Nanobody variants against a Bacteroidota HxlR family transcriptional regulator

The target, an HxlR family transcriptional regulator from Bacteroidota or possibly one domain of it: MPFTHHNGPKPTPAQCYNKLNAAGDALYVIGGKWRLRIIIALAEGHKRFNEIQRAIHGISARVLSNELKELEINGFLIRKVYTDFPVSIEYELTPYSDTLSPVIESLISWGEMHRQTIMHSEKPEAIATPVLEEIL

The starting nanobody: EVQLVESGGGLVQPGGSLTLSCAASGFTDDVYIMAWYRQAPGKKRELVAGIDHTGMIFYDDSVKGRFTISRDNAKNSVYLQMNSLRAEDTAVYYCARQSLADPRPDPYVWGQGTLVTVSS

Predicted complex (target, then binder):
């Protein structure tokens, strides 16, 4: 149901409070600039610290380290140590991270739509010629 | 310039103890592994123990329960307490530091090594 117009029954104060608290709990755990992008990078098969850092443009090593620690504390990933020479550390999503799949899908879909909206508002005026169809 | 300086090696009898120290200087990376490796004559260099920047510790199975790795962040130093030493622990022990953010295939910085000899 759209937020901008609603003629149905108003939520009770308790229902409103519960929705705000639920959203707050989610954002506390998975909010911010980096956390869901880190989960996406891991889901795409990046496993080592440097691979994850490269996949997420602009993240510093210090920030990535802190975010990985928080995700581990919250149960979304584990660190695996491989002691063969050379030693390597790999990050692996836990099964609990699968509960985020619908959230991530919605985030990506909305982000793609939003990007297209911004790109279309910045485009030059269309040229009214037959050639325009070939360009499009 | 980065540097790792090991100390504490020597000759010890079986069942004895030694403490190895590794002092690190010049490193600017925050995301790393510090580890002890050893190499006996004619053998490949092998992991002994490691500690990462978060304090997570790991050991080779051959030394579990006998060796303890620890870190003093204020001194930029890592220690290896070696107890119940055996003849098979005889090796050159190397301190190594690996940046986890470094994409190179061999991202280690190595110390010069310290010899541990376990012999009666």
């Amino acid at each position: 149901m759209p937020f901008t117009h609603h003629n149905g029954p108003k939520p009770t104060p308790a229902q409103c409070y519960n929705k705000l608290n639920a959203a707050g709990d989610a954002l506390y755990v998975i909010g911010g600039k980096w956390r869901l992008r880190i989960i996406i990078a891991l889901a795409e098969g990046h496993k080592r610290f440097n691979e994850i850092q490269r996949a997420i443009h602009g993240i510093s090593a210090r920030v990535l380290s802190n975010e990985l620690k928080e995700l581990e504390i919250n149960g979304f990933l584990i660190r695996k140590v491989y002691t063969d020479f050379p030693v390597s550390i790999e990050y692996e999503l836990t099964p609990y991270s699968d509960t985020l799949s619908p959230v991530i899908e919605s985030l990506i879909s909305w982000g793609e739509m939003h990007r297209q909206t911004i790109m279309h508002s910045e485009k030059p005026e269309a040229i009214a010629t037959p050639v325009l169809e070939e360009i499009l | 310039e980065v540097q790792l300086v090991e100390s504490g090696g020597g000759l010890v009898q079986p069942g004895g103890s030694l403490t190895l120290s590794c002092a690190a200087s010049g490193f600017t990376d925050d995301v790393y592994i510090m580890a002890w490796y050893r190499q006996a004559p004619g053998k490949k260099r092998e992991l002994v123990a490691g500690i990462d920047h978060t304090g997570m510790i790991f050991y080779d199975d051959s030394v579990k329960g006998r060796f303890t790795i620890s870190r003093d962040n204020a001194k930029n130093s890592v220690y290896l307490q070696m107890n119940s030493l055996r003849a098979e622990d005889t090796a050159v022990y190397y301190c190594a530091r690996q940046s986890l953010a470094d994409p190179r295939p061999d991202p280690y910085v190595w110390g010069q090594g310290t010899l541990v000899t376990v012999s009666s």

All structures and binding outcomes described here were computed, not measured.

The site on the target comprised a helical surface (Phe49, Asn50, Gln53, Arg54, Ala61, Arg62, Ser65, Lys69), strand residues (Arg79, Val81, Ile89, Tyr91) and loop residues (Arg48, Thr83, Phe85, Pro86, Val87). The nanobody's CDR1 mainly faced the helices, its CDR2 mainly faced the strands, and its framework lay against the loop bearing Phe85. CDR3 reached both that loop and the helices. Each design was built on and compared with the template, meaning the best design so far.

The first mutation, p.His53Leu, replaced a CDR2 histidine that hydrogen-bonded to target Ser65. Owing to this change, the predicted complex weakened sharply, and the starting design remained the template. The variant could not be placed reliably on the target. Leucine has no side-chain donor or acceptor, so the loss of a polar partner for the serine was a plausible cause.

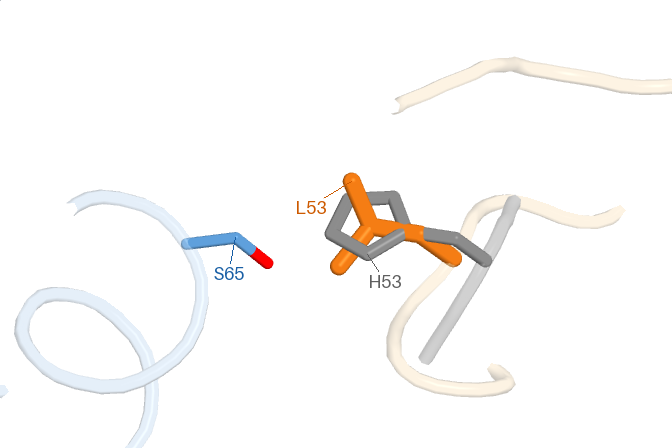
Close-up of p.His53Leu with target Ser65, showing the old side chain in gray, the new one in orange and the target in blue. Only one of the repeated predictions is pictured each time, with dashes for its possible hydrogen bonds; only those that persist from model to model count as bonds in the text.

Next door, p.Thr54Asp changed a threonine that lay against target Arg79 and hydrogen-bonded to it. Against the template, this design likely won on binding, and it was carried forward. Asp54 formed a salt bridge with the same arginine. Offering the positive guanidinium group a negative partner of about threonine's size probably accounted for the gain.

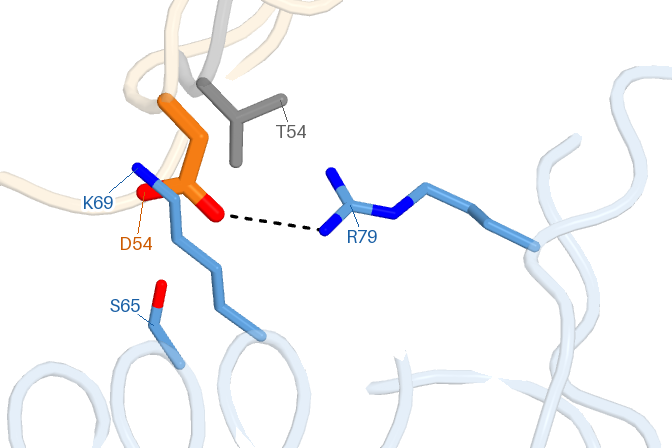
Close-up of p.Thr54Asp with target Ser65, Lys69 and Arg79.

In CDR3, p.Ala101Phe enlarged an alanine that rested on target Phe49. Predicted binding under this mutation was severely impaired. No dependable bound arrangement emerged. Pairing two aromatic rings can be favorable, but there may have been too little room here for a second ring.

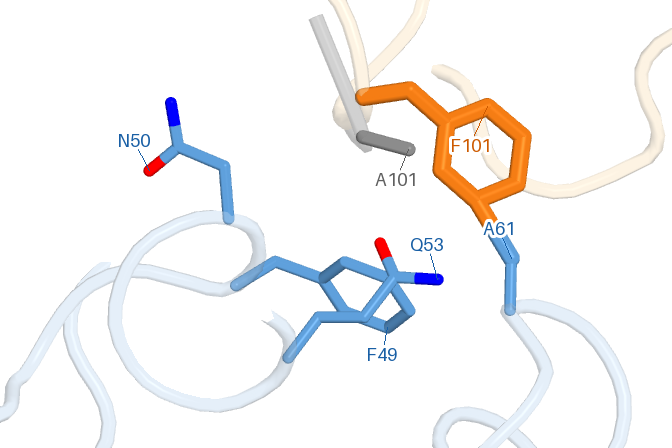
Close-up of p.Ala101Phe with target Phe49, Asn50, Gln53 and Ala61.

The same alanine beside target Phe49 was then tried as p.Ala101Asn. Binding held steady, per the model, and the template kept its alanine. Asn101 still lay against Phe49, although binder Leu100 no longer did, and a hydrogen bond to the target Val87 backbone passed from binder Tyr37 to Gln98. The position seemed to accept a modest increase in size without profiting from it.

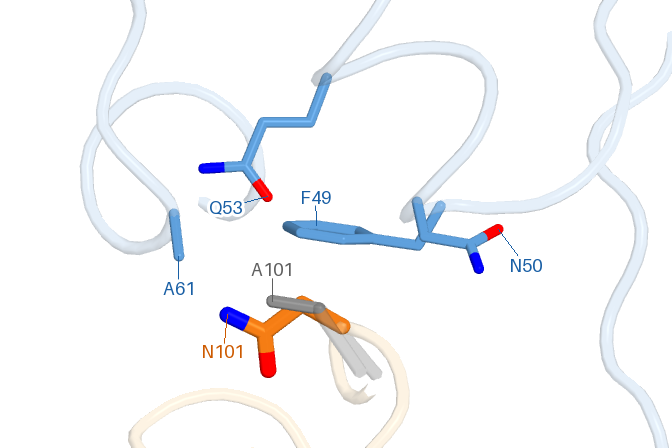
Close-up of p.Ala101Asn with target Phe49, Asn50, Gln53 and Ala61.

The mutation p.Asp102Asn neutralized a CDR3 aspartate that only grazed target Asn50. In this variant, modelled binding was about as strong as in the template, which stayed unchanged. Asn102 hydrogen-bonded to Asn50 through its backbone, while contacts elsewhere were both gained and lost. A backbone bond needs no particular side chain, and the charge here appeared to matter little.

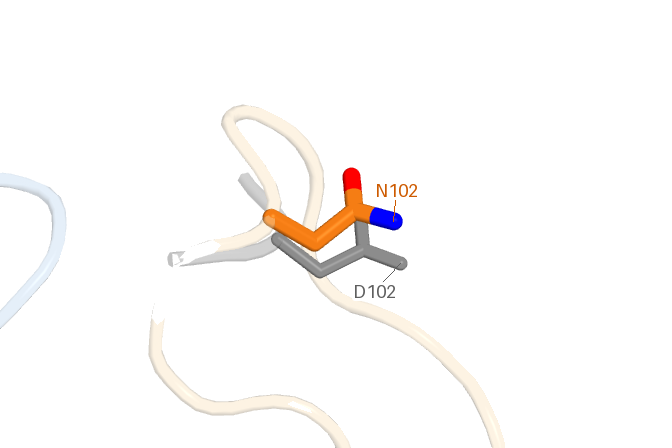
Close-up of p.Asp102Asn, with no target residue near enough to be drawn.

Also in CDR3, p.Leu100Glu put a charge in place of a leucine that leaned on target Phe49. It likely tied with the template on binding and was not kept. Glu100 retained the Phe49 contact and added a hydrogen bond to target Tyr91, while binder Met56 reached target Ile89. The cost of stripping water from a carboxylate may have cancelled these gains.

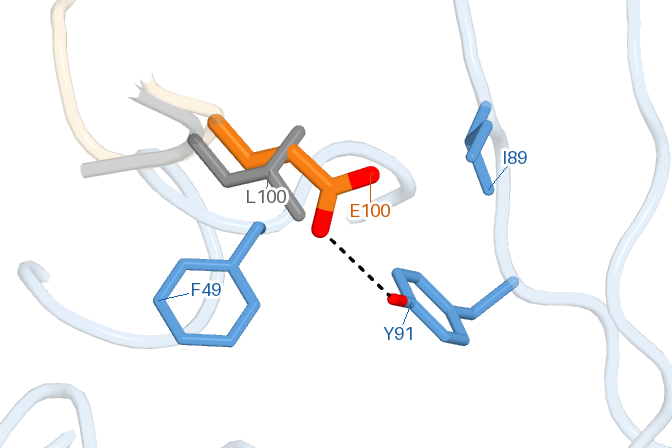
Close-up of p.Leu100Glu with target Phe49, Ile89 and Tyr91.

Back in CDR2, p.Asp54Tyr exchanged the aspartate that was salt-bridged to target Arg79 for an aromatic residue. With this mutation, the computed complex became far weaker and had no reliable geometry. Tyrosine both removed the charge and added bulk, and either could have contributed.

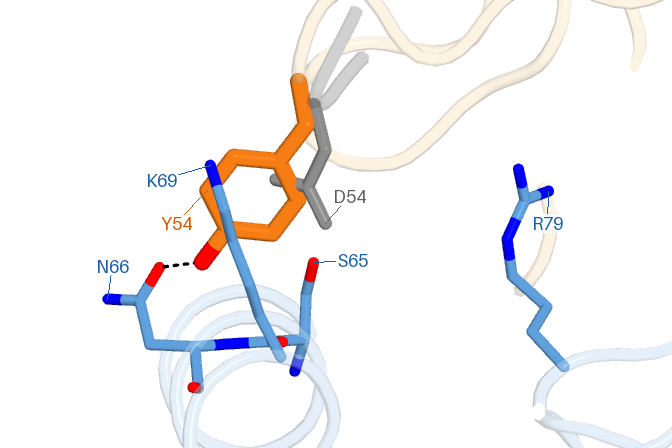
Close-up of p.Asp54Tyr with target Ser65, Asn66, Lys69 and Arg79.

The design carrying p.Phe58His altered a CDR2 ring that covered target Val81 and Val87. Binding was predicted to be badly impaired, and the nanobody's position became uncertain. Histidine is smaller and more polar than phenylalanine, and valine side chains offer its nitrogens no hydrogen bonds. This patch probably needed a hydrophobic partner.

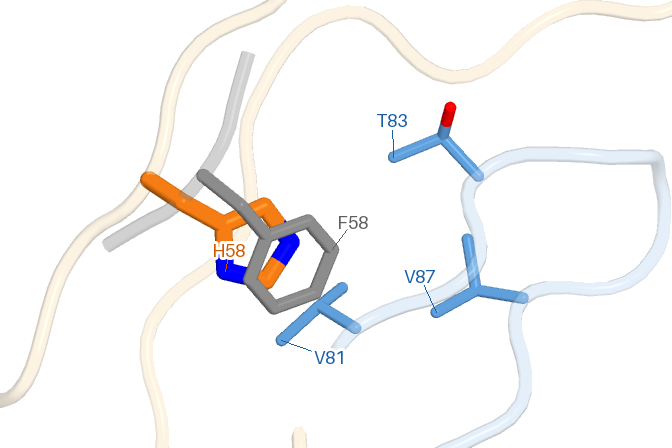
Close-up of p.Phe58His with target Val81, Thr83 and Val87.

Nearby, p.Met56Thr shortened a CDR2 methionine that lay along target Arg79. Modelled binding stayed about level, and methionine remained in the template. Thr56 made only glancing contact with the arginine, while binder Tyr37 settled against target Val87. The long side chain seemed dispensable, at least with the rest of the interface in place.

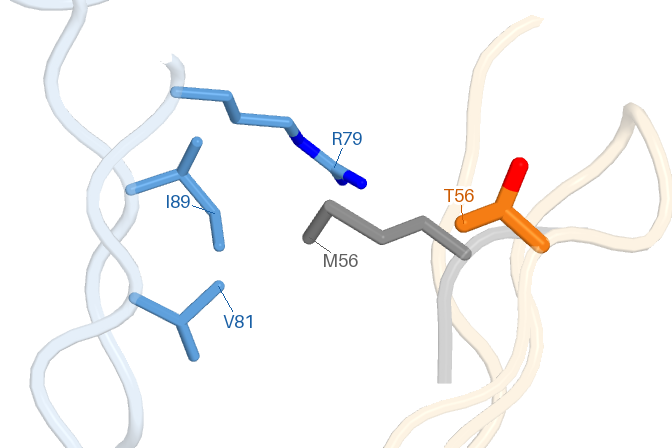
Close-up of p.Met56Thr with target Arg79, Val81 and Ile89.

With p.Asp54Ser, the aspartate paired with target Arg79 gave way to a small, neutral side chain. In this variant, predicted binding was much weaker than in the template, and no trustworthy complex was obtained. Crowding could hardly be blamed for serine's result. Taken with the threonine and tyrosine variants, it pointed to negative charge as the valuable feature at position 54.

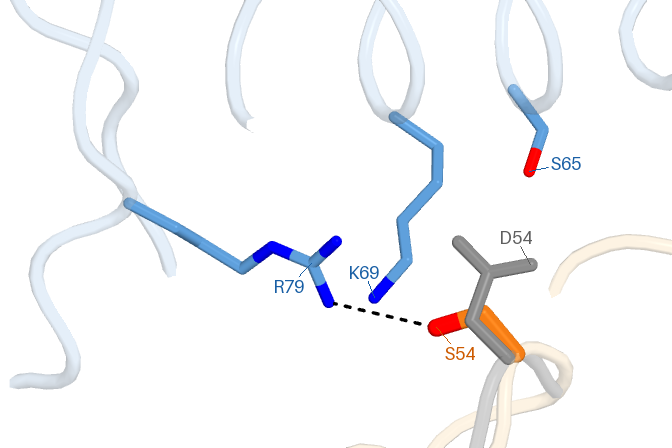
Close-up of p.Asp54Ser with target Ser65, Lys69 and Arg79.

The mutation p.Asp52Glu lengthened the other CDR2 aspartate that formed a salt bridge with target Arg79. Owing to this change, the predicted complex strengthened, and the design became the template, now carrying Glu52 and Asp54. Glu52 kept the salt bridge and also packed against target Arg79 and Ile89. The extra methylene apparently added close contact without sacrificing the charge pair.

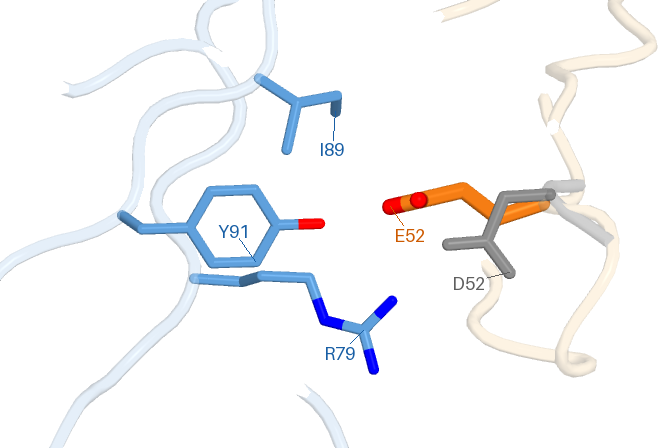
Close-up of p.Asp52Glu with target Arg79, Ile89 and Tyr91.

That glutamate, with its salt bridge and its packing on target Arg79 and Ile89, was replaced in p.Glu52Trp. Against the template, this design likely lost on binding by a wide margin. Trp52 lay across target Arg79, Val81 and Ile89, but the salt bridge was gone and binder Phe58 had left target Val87. Binder Asp30 gained a backbone hydrogen bond to target Arg62. Broader packing seemed unable to repay the lost charge and the disturbed neighbor.

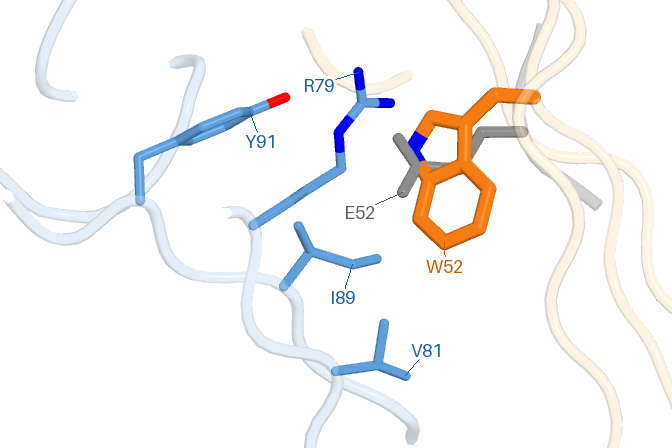
Close-up of p.Glu52Trp with target Arg79, Val81, Ile89 and Tyr91.

In CDR1, p.Val31Tyr enlarged a valine nestled among target Phe49, Ala61 and Ser65. Computed binding under this mutation was greatly impaired. Tyr31 touched target Ala61, Arg62 and Ser65 but missed Phe49, suggesting that the ring could not occupy the space that suited the compact valine.

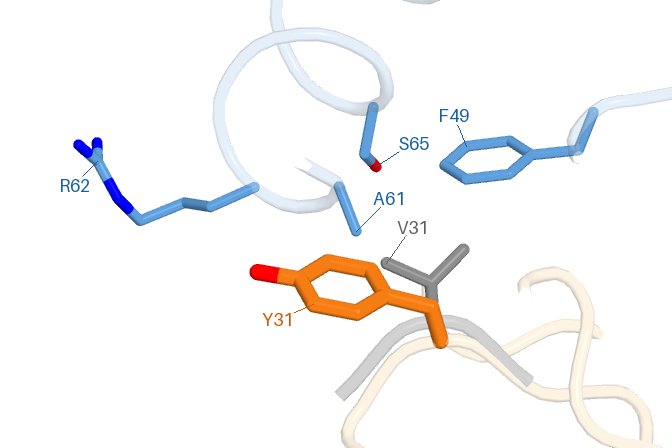
Close-up of p.Val31Tyr with target Phe49, Ala61, Arg62 and Ser65.

One design combined p.Asp30Gln in CDR1 with p.Asp106Glu in CDR3. Asp30 had packed against target Arg62 and formed a salt bridge with it, whereas Asp106 had no consistent partner on the target. Binding rose, per the model, and both mutations entered the template. Gln30 still lay against Arg62, now with a hydrogen bond, and Glu106 brushed target Pro86. Binder Ile33 gained packing on target Val87, binder Gln98 bonded to that valine's backbone, and binder Leu100 made a backbone-to-backbone hydrogen bond with target Asn50. In exchange, binder Val31 left target Ser65, and binder Tyr108 left target Pro86 and Val87. The benefit may have come from this wider resettling, and neither mutation could be credited alone.

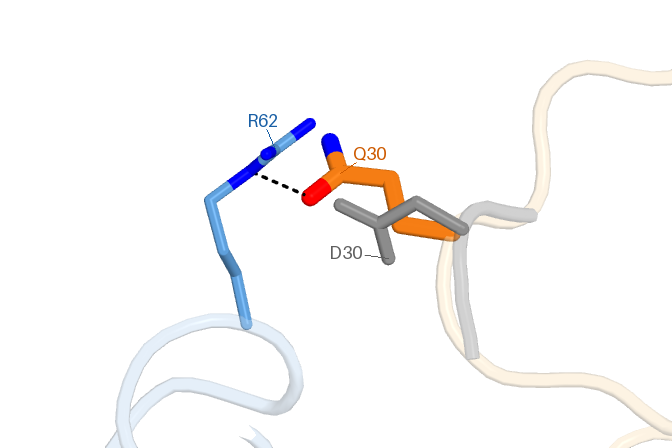
Close-up of p.Asp30Gln with target Arg62.

Another design paired p.Ile33Thr with p.Asp54Thr, changing the CDR1 isoleucine that sat on target Val87 and Ile89 and the aspartate bridged to target Arg79. In this variant, expected binding was far weaker than in the template, with no clear bound arrangement. Threonine at 54 had already compared poorly with aspartate. Reduced hydrophobic contact at 33 may have added to the loss, but its share was unknown.

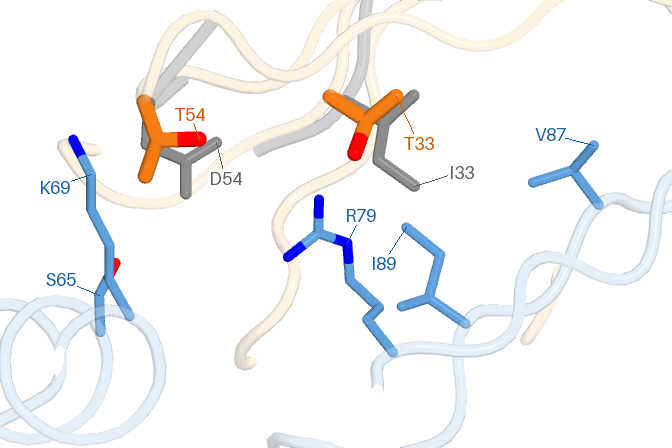
Close-up of p.Asp54Thr and p.Ile33Thr with target Ser65, Lys69, Arg79, Val87 and Ile89.

The mutations p.Met56Ile and p.Gln98Ile came together. Met56 had rested on target Arg79 and Val81, and Gln98 in CDR3 had hydrogen-bonded to the target Val87 backbone. Owing to the pair, the modelled complex weakened greatly and its contacts could not be assigned. The earlier tolerance of threonine at 56 cast suspicion on position 98, where an isoleucine side chain cannot hydrogen-bond, although neither mutation was tested separately.

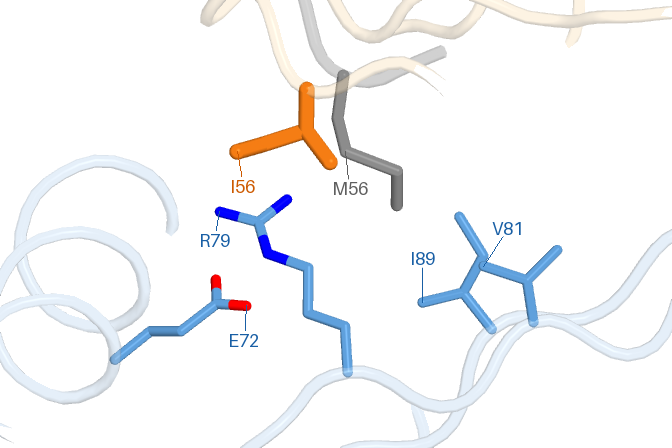
Close-up of p.Met56Ile with target Glu72, Arg79, Val81 and Ile89.

The combination of p.Asp54Thr and p.Ala101Asp altered the salt-bridge partner of target Arg79 and the alanine on target Phe49. It likely lost heavily to the template on binding and was not kept. Thr54 offered Arg79 only a hydrogen bond, while Asp101 stayed against Phe49. Binder Glu106 moved onto target Pro86, but binder Gln30 and Ile33 each lost packing, and Leu100 lost its backbone bond to target Asn50. The missing salt bridge and a carboxylate beside a nonpolar ring could both have contributed.

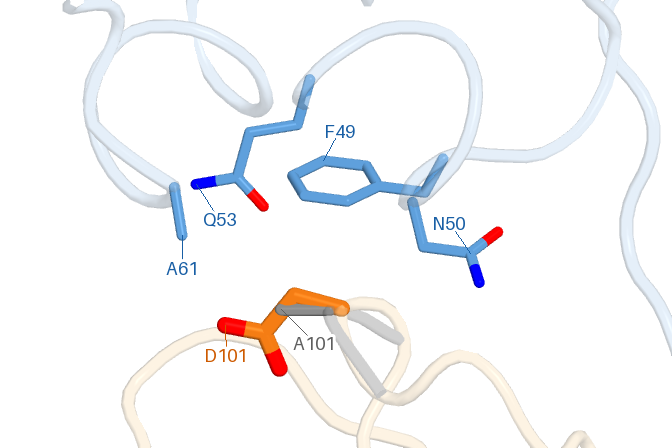
Close-up of p.Ala101Asp with target Phe49, Asn50, Gln53 and Ala61.

The best design overall carried p.Asp30Gln, p.Asp52Glu, p.Thr54Asp and p.Asp106Glu. It was predicted to bind far better than the starting nanobody, and its interface was modelled with confidence.

Its sequence: EVQLVESGGGLVQPGGSLTLSCAASGFTDQVYIMAWYRQAPGKKRELVAGIEHDGMIFYDDSVKGRFTISRDNAKNSVYLQMNSLRAEDTAVYYCARQSLADPRPEPYVWGQGTLVTVSS

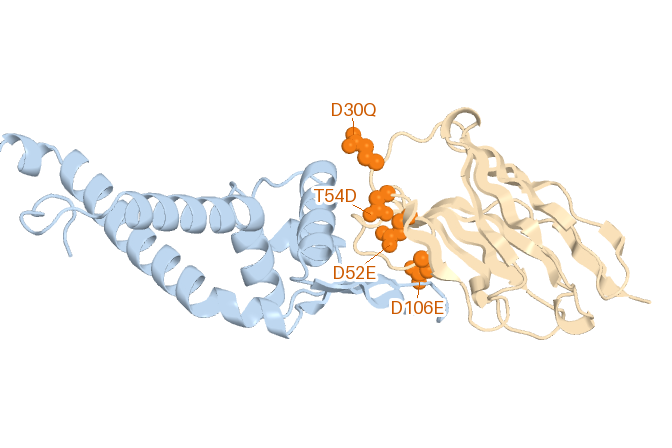
The whole final complex, with the target in pale blue, the binder in pale orange and the side chains that differ from the start as orange spheres.

The predictions favored, most clearly, two acidic binder residues facing target Arg79: glutamate at 52 and aspartate at 54. They also favored histidine at 53 for target Ser65, phenylalanine at 58 over target Val81 and Val87, and compact residues at 31 and 101 beside target Phe49. Binder Gln30 and Glu106 were supported only as a pair, and the case for keeping Ile33 and Gln98 likewise rested on double mutants. Framework Tyr37, Arg45, Leu47 and Trp110 held the target loop from Thr83 to Val87 but were never varied.

Binder positions 56, 100, 101 and 102 each tolerated a polar substitute without predicted gain. The changes to avoid, according to the predictions, were removing the charge at 54, putting leucine at 53 or a more polar ring at 58, and introducing large aromatic side chains at 31, 52, 54 or 101.